# Designing a minibinder against a DUF2190 family protein

The target was a DUF2190 family protein from a Bacteroidota bacterium.

Target sequence: MAGVSNYEPYASNAEGLTQVLIDLKDTMAGKTVYAVAGFGALAFENVTQGAALYSRSSDGKVGLARAAGTLDEATVVGFAQTAKNTGEEVRVLTVGVLATSGLDAGDPFYLATGYGGITSTPPSTAGQYLVRVGEASTTANLIIQLEPPILLS

Starting minibinder sequence: MHINKYMSDEEIEEYKKEYGEDGEELISLKKELIEEVKKAKDKILPEEHISILDFLIAIFEIILPGSNDLAIKHALNIVKEIKKLL

Here is the predicted structure of the unmutated complex.
């Protein structure tokens, strides 16, 4: 049996709301519940596993975030848990640990200037956004710590 | 402080319209949740259980401004309602 994540994002629909209500009821009754890791949202474009995502203000659908775009595009709401195509529901990780690869252990990570990426070398160009998204605990695990964008001057 | 005052008629109708048959289940679950909250109000809950409410509010508030998703909006409202009752 493969390893089991400690977190499961809520679906963005009636099924997800049902689970929120069940988890809240169990919590109020004194039972232990899993930590909430995020939410589900429809993708407006193809997203790869581990891509940094933003929520489009016109319809709430998610797509690839970047630091070299608009404020909306720089406002990271989480990471794609798995790859998804346009129109599919992507489970968006907002807290906890993102499984990925190619990280520098111990380093803080930031939203990259390209679509959906993260980098340990923060953007420095005026007009771009500085967006810390977490810290690498290993070469394959990002501890998610989403911060609001800071406009570089 | 009556148990039957957990949802307004307008809120019940909204759930039925927006979620169809799933709306009946959601209404029932919210009733059960409010009953558990009222029981918990007379007790000292572990701090971990209270802090999960703050955690959920933080998550949902991060995503709600860019979303028109009614389920997320309802979830946020419910968490805030529970915290206010405690």
């Amino acid at each position: 049996m493969a390893g089991v994540s400690n977190y499961e994002p809520y679906a963005s629909n009636a099924e997800g709301l049902t689970q929120v209500l069940i988890d809240l009821k169990d919590t109020m009754a004194g039972k232990t519940v899993y930590a909430v890791a995020g939410f589900g949202a429809l993708a407006f474009e193809n997203v790869t596993q581990g891509a940094a995502l933003y929520s489009r203000s016109s319809d709430g659908k998610v797509g690839l975030a970047r630091a070299a775009g608009t404020l909306d595009e720089a406002t990271v709401v989480g990471f794609a848990q798995t790859a998804k195509n346009t129109g599919e529901e992507v489970r968006v990780l907002t807290v906890g640990v993102l499984a990925t690869s190619g990280l520098d252990a111990g380093d803080p990570f930031y939203l990259a200037t390209g679509y959906g990426g993260i980098t340990s070398t923060p953007p420095s160009t005026a007009g771009q956004y500085l967006v810390r998204v977490g810290e690498a605990s290993t070469t394959a695990n990002l501890i998610i710590q989403l911060e609001p964008p800071i406009l570089l001057s | 402080m009556h148990i039957n005052k957990y949802m307004s008629d307008e809120e019940i109708e909204e759930y039925k319209k927006e979620y169809g048959e799933d709306g009946e289940e959601l209404i029932s679950l919210k009733k059960e949740l409010i009953e558990e909250v009222k029981k918990a109000k007379d007790k000292i809950l572990p701090e971990e259980h209270i802090s999960i409410l703050d955690f959920l509010i933080a998550i949902f508030e991060i995503i709600l401004p860019g979303s028109n998703d009614l389920a997320i909006k309802h979830a946020l409202n419910i968490v805030k309602e529970i915290k206010k009752l405690l």

Every structure and every effect on binding described here was computed by a model, and none was measured.

## Along the binder's helices

The first candidate combined Glu32Arg in the binder's second helix with Phe55Val and Gly66Ala in its third. The original residues had no contacts to assign, because the starting design could not be placed reliably on the target. According to the structural model, these mutations decreased binding. The candidate could not be placed either, leaving the cause unclear, and the starting design remained the current lead.

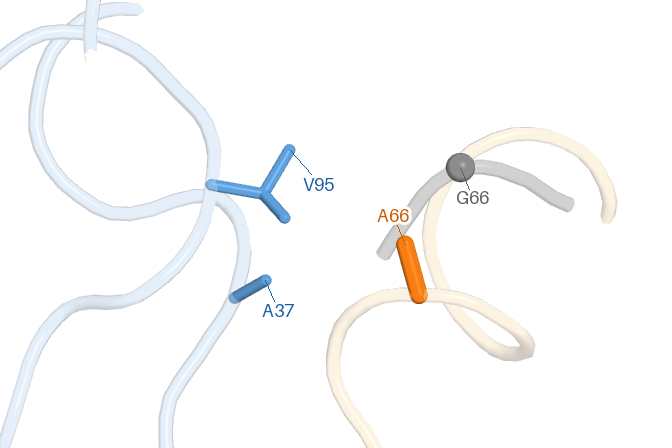
Gly66Ala near target Ala37 and Val95, with the old binder overlaid on the new pose, the old residue in gray, the new one in orange and the target's residues in blue. The close-ups each come from a single predicted structure, whose polar contacts are dashed; a bond that most other predictions lack is treated as absent in the text.

Next came Leu26Met, at another second-helix position with no established partners. With this mutation, the binder was expected to bind less tightly. Methionine is more flexible than leucine, but with both poses uncertain, no contact could account for the result.

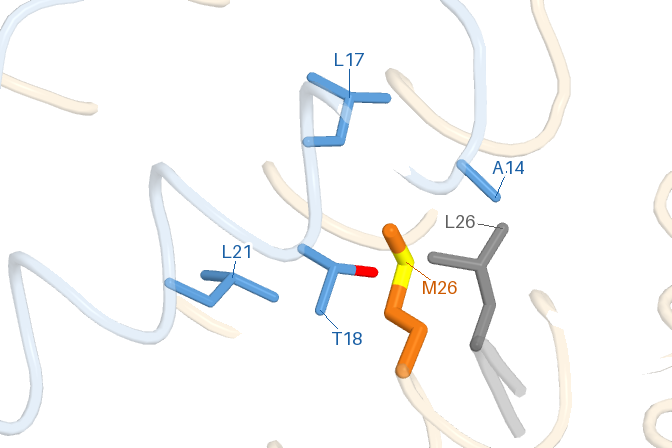
Leu26Met with target Ala14, Leu17, Thr18 and Leu21.

The third candidate paired Ala71Asp in the fourth helix with two loop mutations, Leu45Met and Leu86Ala, again at sites without known contacts. Predicted binding strength seemed lower than for the current lead. The placement was still unreliable, and none of the mutations could be singled out.

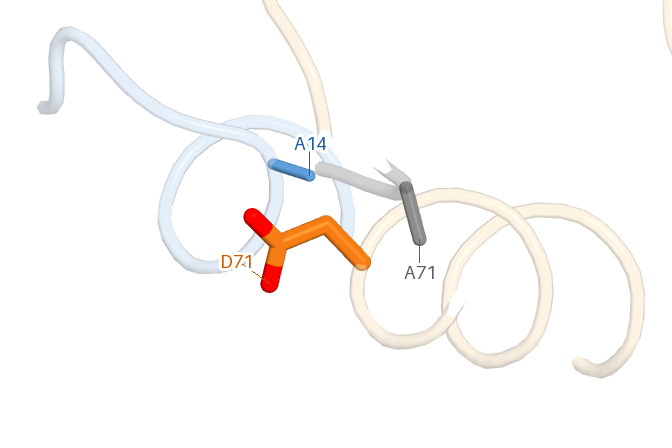
Ala71Asp near target Ala14, with the old binder overlaid on the new pose.

Phe55Ala then cut a large aromatic side chain in the third helix, also without assignable contacts, down to a methyl group. According to the model, this increased binding, and the candidate became the current lead. The binder now settled into a defined position, although Ala55 itself made no lasting contact with the target. The phenylalanine may have been keeping the helix from seating. Valine had been tried here only alongside other mutations, so its own effect remained unknown.

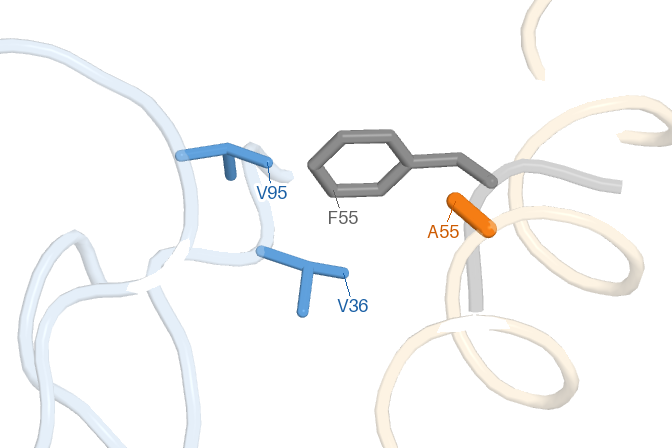
Phe55Ala with target Val36 and Val95.

## The face toward the target's helical stretch

Leu53Phe enlarged a third-helix residue that rested against target Met28. With it, the binder was expected to bind much less tightly, and the model no longer found a dependable pose. Both side chains are hydrophobic, so shape was the likelier problem: a rigid ring may not have fitted where leucine did.

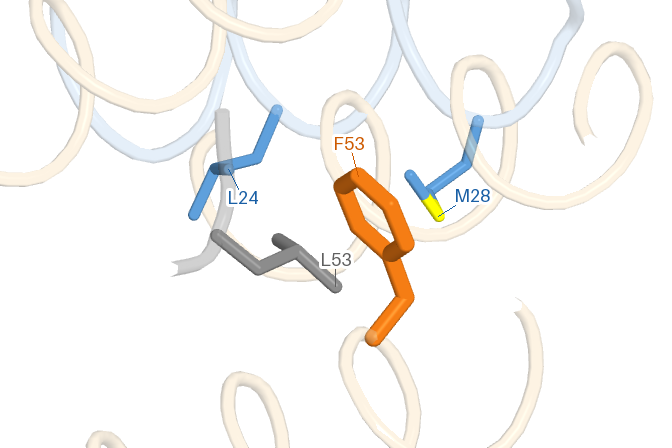
Leu53Phe near target Leu24 and Met28, overlaid on the earlier design's pose.

The next candidate carried Glu25Gln, Glu48Arg and Asp69Glu. The binder's Glu25 had grazed target Thr18, its Glu48 had lain against target Val33, and its loop residue Asp69 had hydrogen-bonded to target Ser12. Predicted binding seemed far weaker than for the current lead, and the pose became uncertain. Reversing a charge or lengthening a hydrogen-bonding side chain could each have been disruptive, but their effects could not be separated.

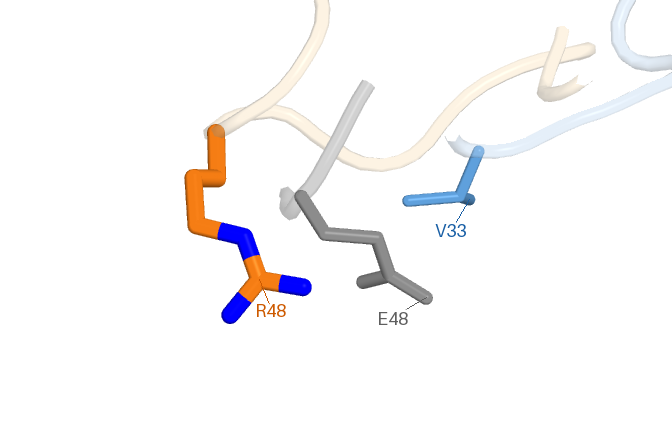
Glu48Arg near target Val33, overlaid on the earlier design's pose.

His49Asp and Ala71Ser followed. The binder's His49, in the third helix, had hydrogen-bonded to the backbone of target Thr27 and nestled against that residue, Gly30 and Val33. Its Ala71 had touched target Asn13. The model indicated that the pair decreased binding, and it offered no reliable placement. Aspartate would be a poor substitute if histidine was donating to a backbone carbonyl, though neither mutation was tested alone.

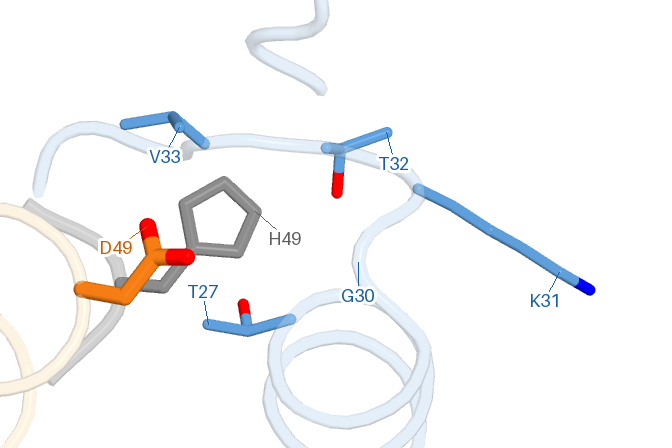
His49Asp near target Thr27, Gly30, Lys31, Thr32 and Val33, overlaid on the earlier design's pose.

Ser67Asp put a negative charge in the loop after the binder's third helix, where serine had brushed target Asp59 and Gly60. The binder was expected to bind far less tightly, and it lost its defined position. Repulsion from target Asp59 was one possibility, and a change in the loop's preferred shape was another.

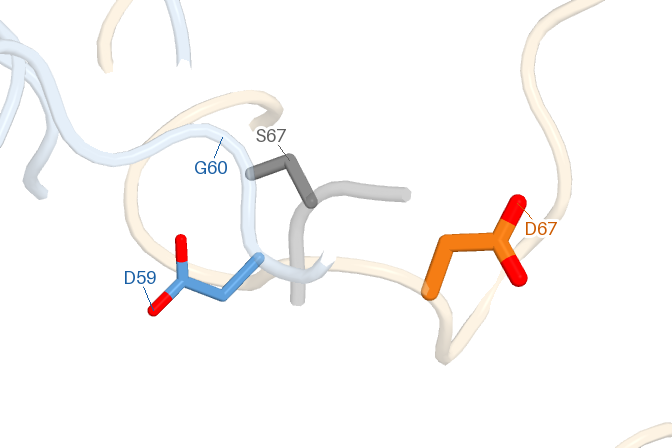
Ser67Asp near target Asp59 and Gly60, overlaid on the earlier design's pose.

Ser51Met lengthened a third-helix residue that had no regular partner on the target. Computed binding strength seemed much lower than for the current lead, with no trustworthy pose. Since the serine had no contact to lose, the contacts did not explain this.

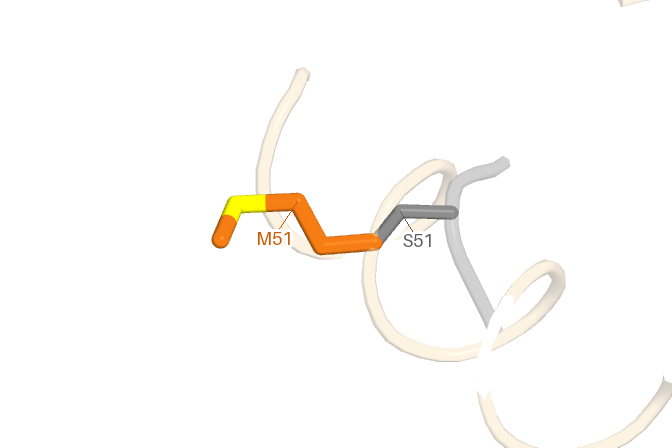
Ser51Met overlaid on the earlier design's pose, with no target residue close enough to draw.

Another candidate combined Tyr15Leu, Leu26Arg and Leu29Met. In the binder's first helix, Tyr15 had only skimmed target Leu17. In its second, Leu26 had covered target Leu17 and Thr18, while Leu29 met target Thr18, Leu21 and Ile22. According to the model, the combination sharply decreased binding and left the placement unresolved. Putting a charged arginine against this largely nonpolar surface was a plausible cause, but the other mutations may have contributed.

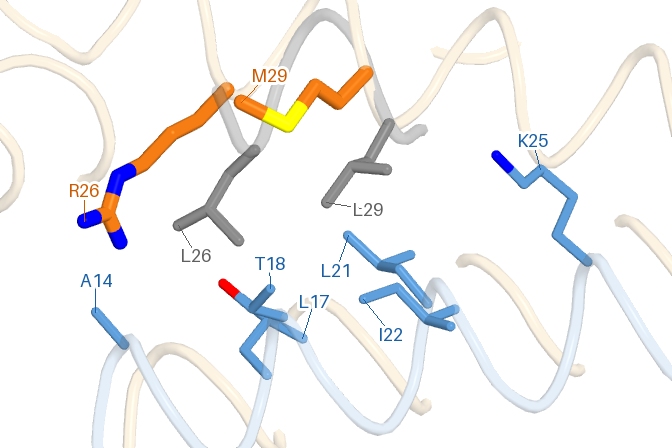
Leu26Arg and Leu29Met near target Ala14, Leu17, Thr18, Leu21, Ile22 and Lys25, overlaid on the earlier design's pose.

## Around the target's strands and neighboring loops

Phe60Tyr and Val79Phe were tried together. The binder's Phe60, in the third helix, had leaned on target Phe39, and its Val79, in the fourth, had scarcely reached target Leu24. With both mutations, the binder was expected to bind more tightly, making this the current lead.

Tyr60 kept the contact with target Phe39 and added a hydrogen bond to the backbone of target Gly38, while Phe79 settled against target Val20 and Leu24. The binder's Ile59 also gained target Val77 and Leu146, and its Ile62 reached target Thr75, although contacts with target Val33 and Val36 disappeared. A hydroxyl finding a backbone partner and a larger side chain filling hydrophobic space both probably helped, but neither was isolated.

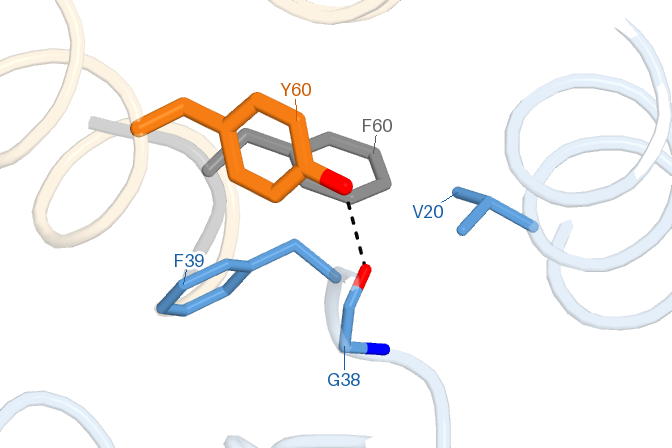
Phe60Tyr with target Val20, Gly38 and Phe39.

Ile59Gln made a third-helix position polar, where isoleucine had sat among target Phe39, Val77, Thr94 and Leu146. Predicted binding seemed weaker than for the current lead. Gln59 formed a hydrogen bond to target Tyr10 but gave up that packing, and the binder's Tyr60 lost its bond to target Gly38. The new polar contact apparently could not make up for leaving a mostly hydrophobic patch.

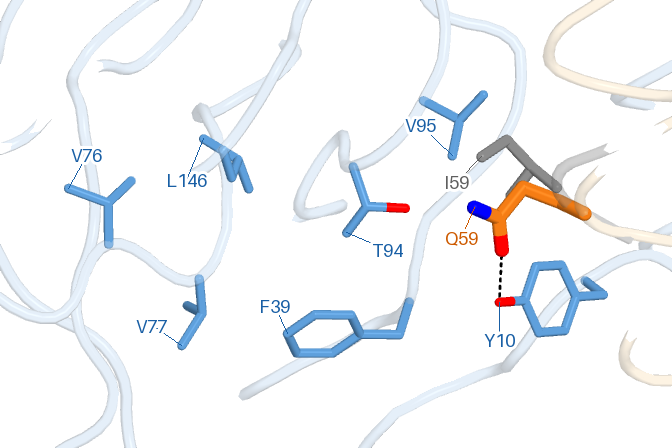
Ile59Gln with target Tyr10, Phe39, Val76, Val77, Thr94, Val95 and Leu146.

Ser67Asp was then tried on the current lead, in which the binder's Ser67 had no persistent target contact. According to the model, it greatly decreased binding, and the pose was again uncertain. Because serine was no longer touching target Asp59, direct repulsion looked like an incomplete explanation.

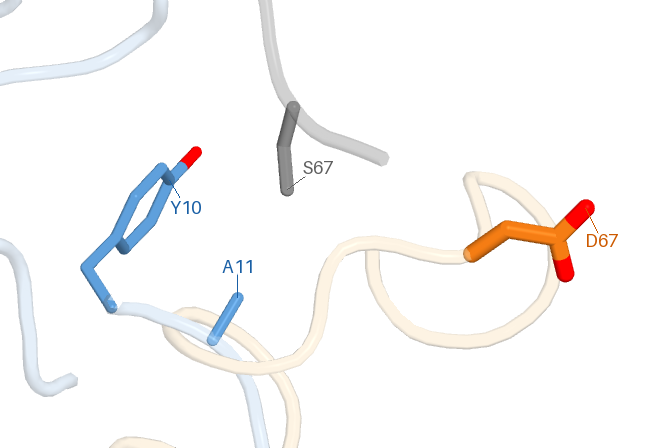
Ser67Asp near target Tyr10 and Ala11, overlaid on the earlier design's pose.

## The edges of the interface

The next candidate brought together His2Asn, Ala58Ile and Ala71Ser. Neither His2, near the binder's N-terminus, nor Ala58, in its third helix, had engaged the target, and its Ala71 had lightly touched target Asn13 and Leu17. With these mutations, the binder was expected to bind more tightly, and all three were carried forward.

Asn2 and Ile58 stayed clear of the target, and Ser71 kept the same light contacts. The binder's Ile52 and Ile59 even lost contact with target Thr27 and Phe39, respectively, so the contacts did not explain the gain. Serine was evidently tolerated at position 71 here, which cast more suspicion on His49Asp in the earlier pairing.

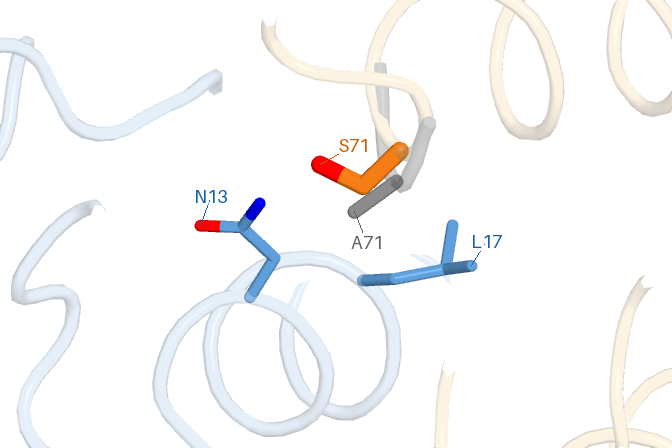
Ala71Ser with target Asn13 and Leu17.

His49Thr, Gly66Lys and Ile78Tyr came next. The binder's His49 had hydrogen-bonded to the backbone of target Thr27, its Gly66 had made a backbone-to-backbone bond with target Gly60, and its fourth-helix Ile78 had rested on target Leu21. Computed binding strength seemed far below that of the current lead.

All those interactions survived, and Lys66 even added a hydrogen bond to the backbone of target Ser55 and a salt bridge to target Asp72. Elsewhere, however, the binder's Tyr19, Leu29 and Glu36 lost contact with target Leu17, Lys25 and Met28, respectively. The local gains may have come at the cost of the fit along the target's helix, though no single mutation could be blamed.

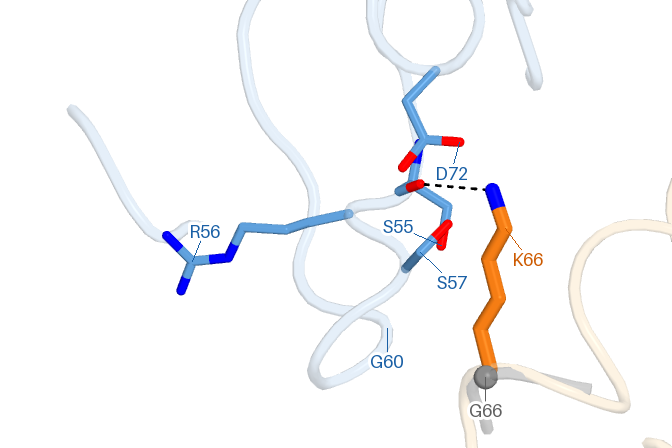
Gly66Lys with target Ser55, Arg56, Ser57, Gly60 and Asp72.

Ser51Met was revisited, with the binder's Ser51 still making no steady contact. The model predicted a large decrease in binding. The binder shifted, with Met51 lying against target Glu135 and Ile143 and making a backbone hydrogen bond with target Gln145, while the binder's Ile59 left target Val77, Thr94 and Leu146. Methionine may have favored a competing, poorer placement, which could also account for the earlier uncertain pose.

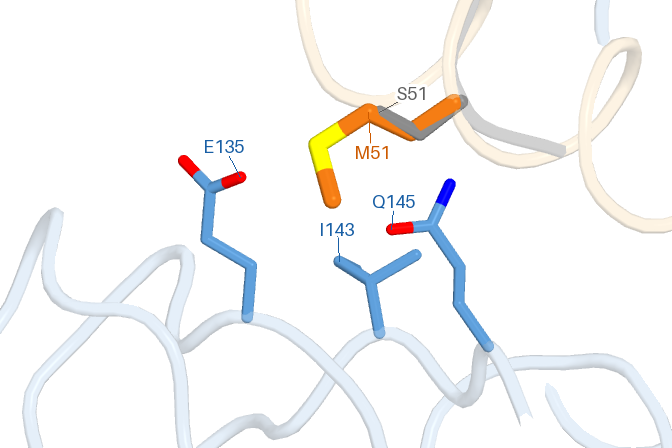
Ser51Met with target Glu135, Ile143 and Gln145, with the old binder overlaid on the new pose.

Ser51Met was then combined with Ile59Gln, changing both the unengaged serine and the isoleucine that sat on target Val77, Thr94 and Leu146. The binder was expected to bind much less tightly. It shifted again, with Met51 against target Glu135, Ile143 and Gln145, and Gln59 against target Val95. The bond from the binder's Tyr60 to target Gly38 was lost. Each mutation had been unfavorable alone, and neither appeared to compensate for the other.

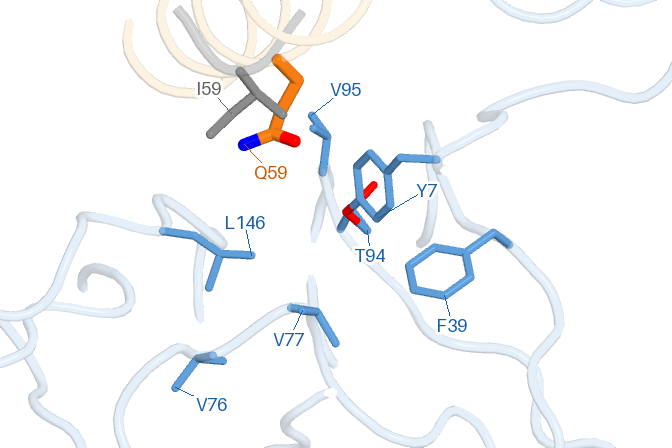
Ile59Gln with target Tyr7, Phe39, Val76, Val77, Thr94, Val95 and Leu146.

Ser67Asp was tested on this lead too, where the serine still lacked a regular partner. Predicted binding seemed far weaker than for the current lead. In a shifted pose, Asp67 just reached target Pro9, and the binder's Ile59, Tyr60 and Ile62 lost their interactions with target Val77, Gly38 and Thr75. Across all three backgrounds, aspartate in this loop appeared to unsettle the way the binder docked.

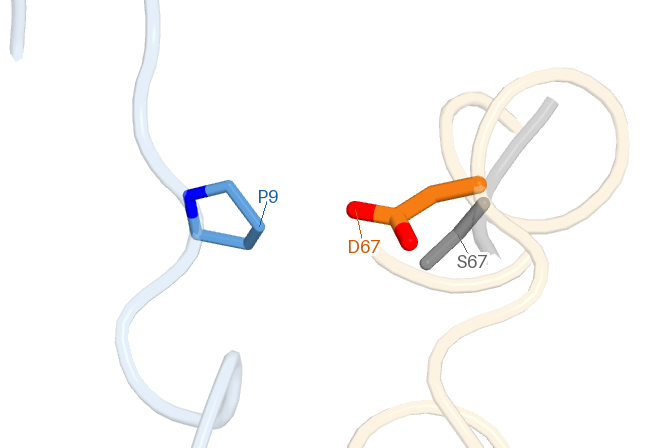
Ser67Asp near target Pro9, with the old binder overlaid on the new pose.

Glu18Ile replaced a charged first-helix residue that had grazed target Asn13. According to the model, it increased binding, and the mutation was kept. Ile18 only brushed target Ser12, but the binder's Tyr19 now packed against that serine, and its Leu70 formed a backbone-to-backbone hydrogen bond with target Ala11. The binder's Glu36 lost contact with target Met28. The benefit was probably indirect, with removal of the charge letting this edge sit closer to the target's loop.

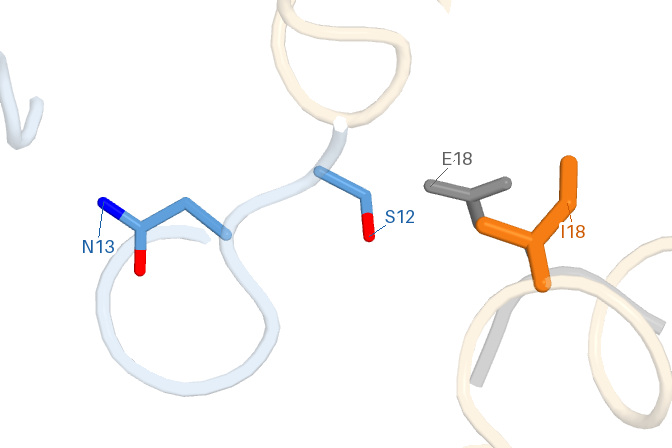
Glu18Ile with target Ser12 and Asn13.

## What this target wants from a binder

The best design carried His2Asn, Glu18Ile, Phe55Ala, Ala58Ile, Phe60Tyr, Ala71Ser and Val79Phe. It was predicted to bind far better than the starting design, with a confidently modelled interface.

Its sequence: MNINKYMSDEEIEEYKKIYGEDGEELISLKKELIEEVKKAKDKILPEEHISILDALIIIYEIILPGSNDLSIKHALNIFKEIKKLL

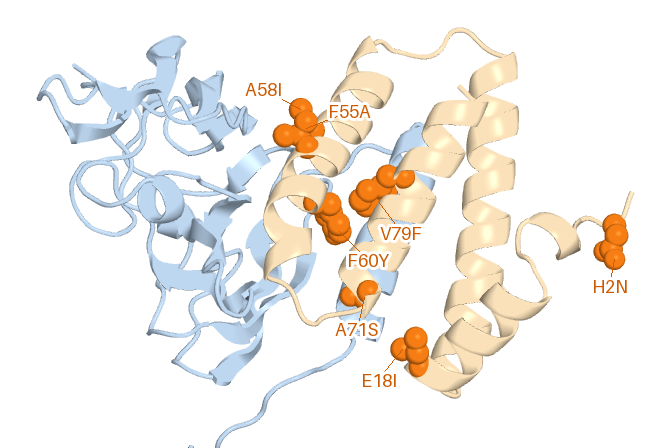
The whole complex, with the target in pale blue, the binder in pale orange and the side chains that differ from the start as orange spheres.

The predictions favored a broad hydrophobic face against the target's helical stretch, particularly its Leu17, Val20, Leu21 and Leu24. The binder supplied this through Tyr19, leucines at 26, 29, 33, 53 and 56, Ile78 and Phe79. They also favored nonpolar side chains against the target's Phe39, Val77, Thr94 and Leu146, provided by the binder's Ile59, Tyr60 and Ile63.

Polar interactions in the favored design often used the target's backbone: binder His49 bonded to target Thr27, Tyr60 to Gly38, Gly66 to Gly60, Asp69 to Asn13 and Leu70 to Ala11. The binder's Glu32 added a salt bridge to target Lys25. Most of these were seen in the model without being tested individually.

At binder positions with little direct contact, the predictions preferred a small alanine at 55, isoleucine over glutamate at 18, and serine at 51 and 67. They argued against phenylalanine at 53, glutamine at 59, methionine at 26 or 51 and aspartate at 67, and against new contacts that came at the expense of the existing hydrophobic fit.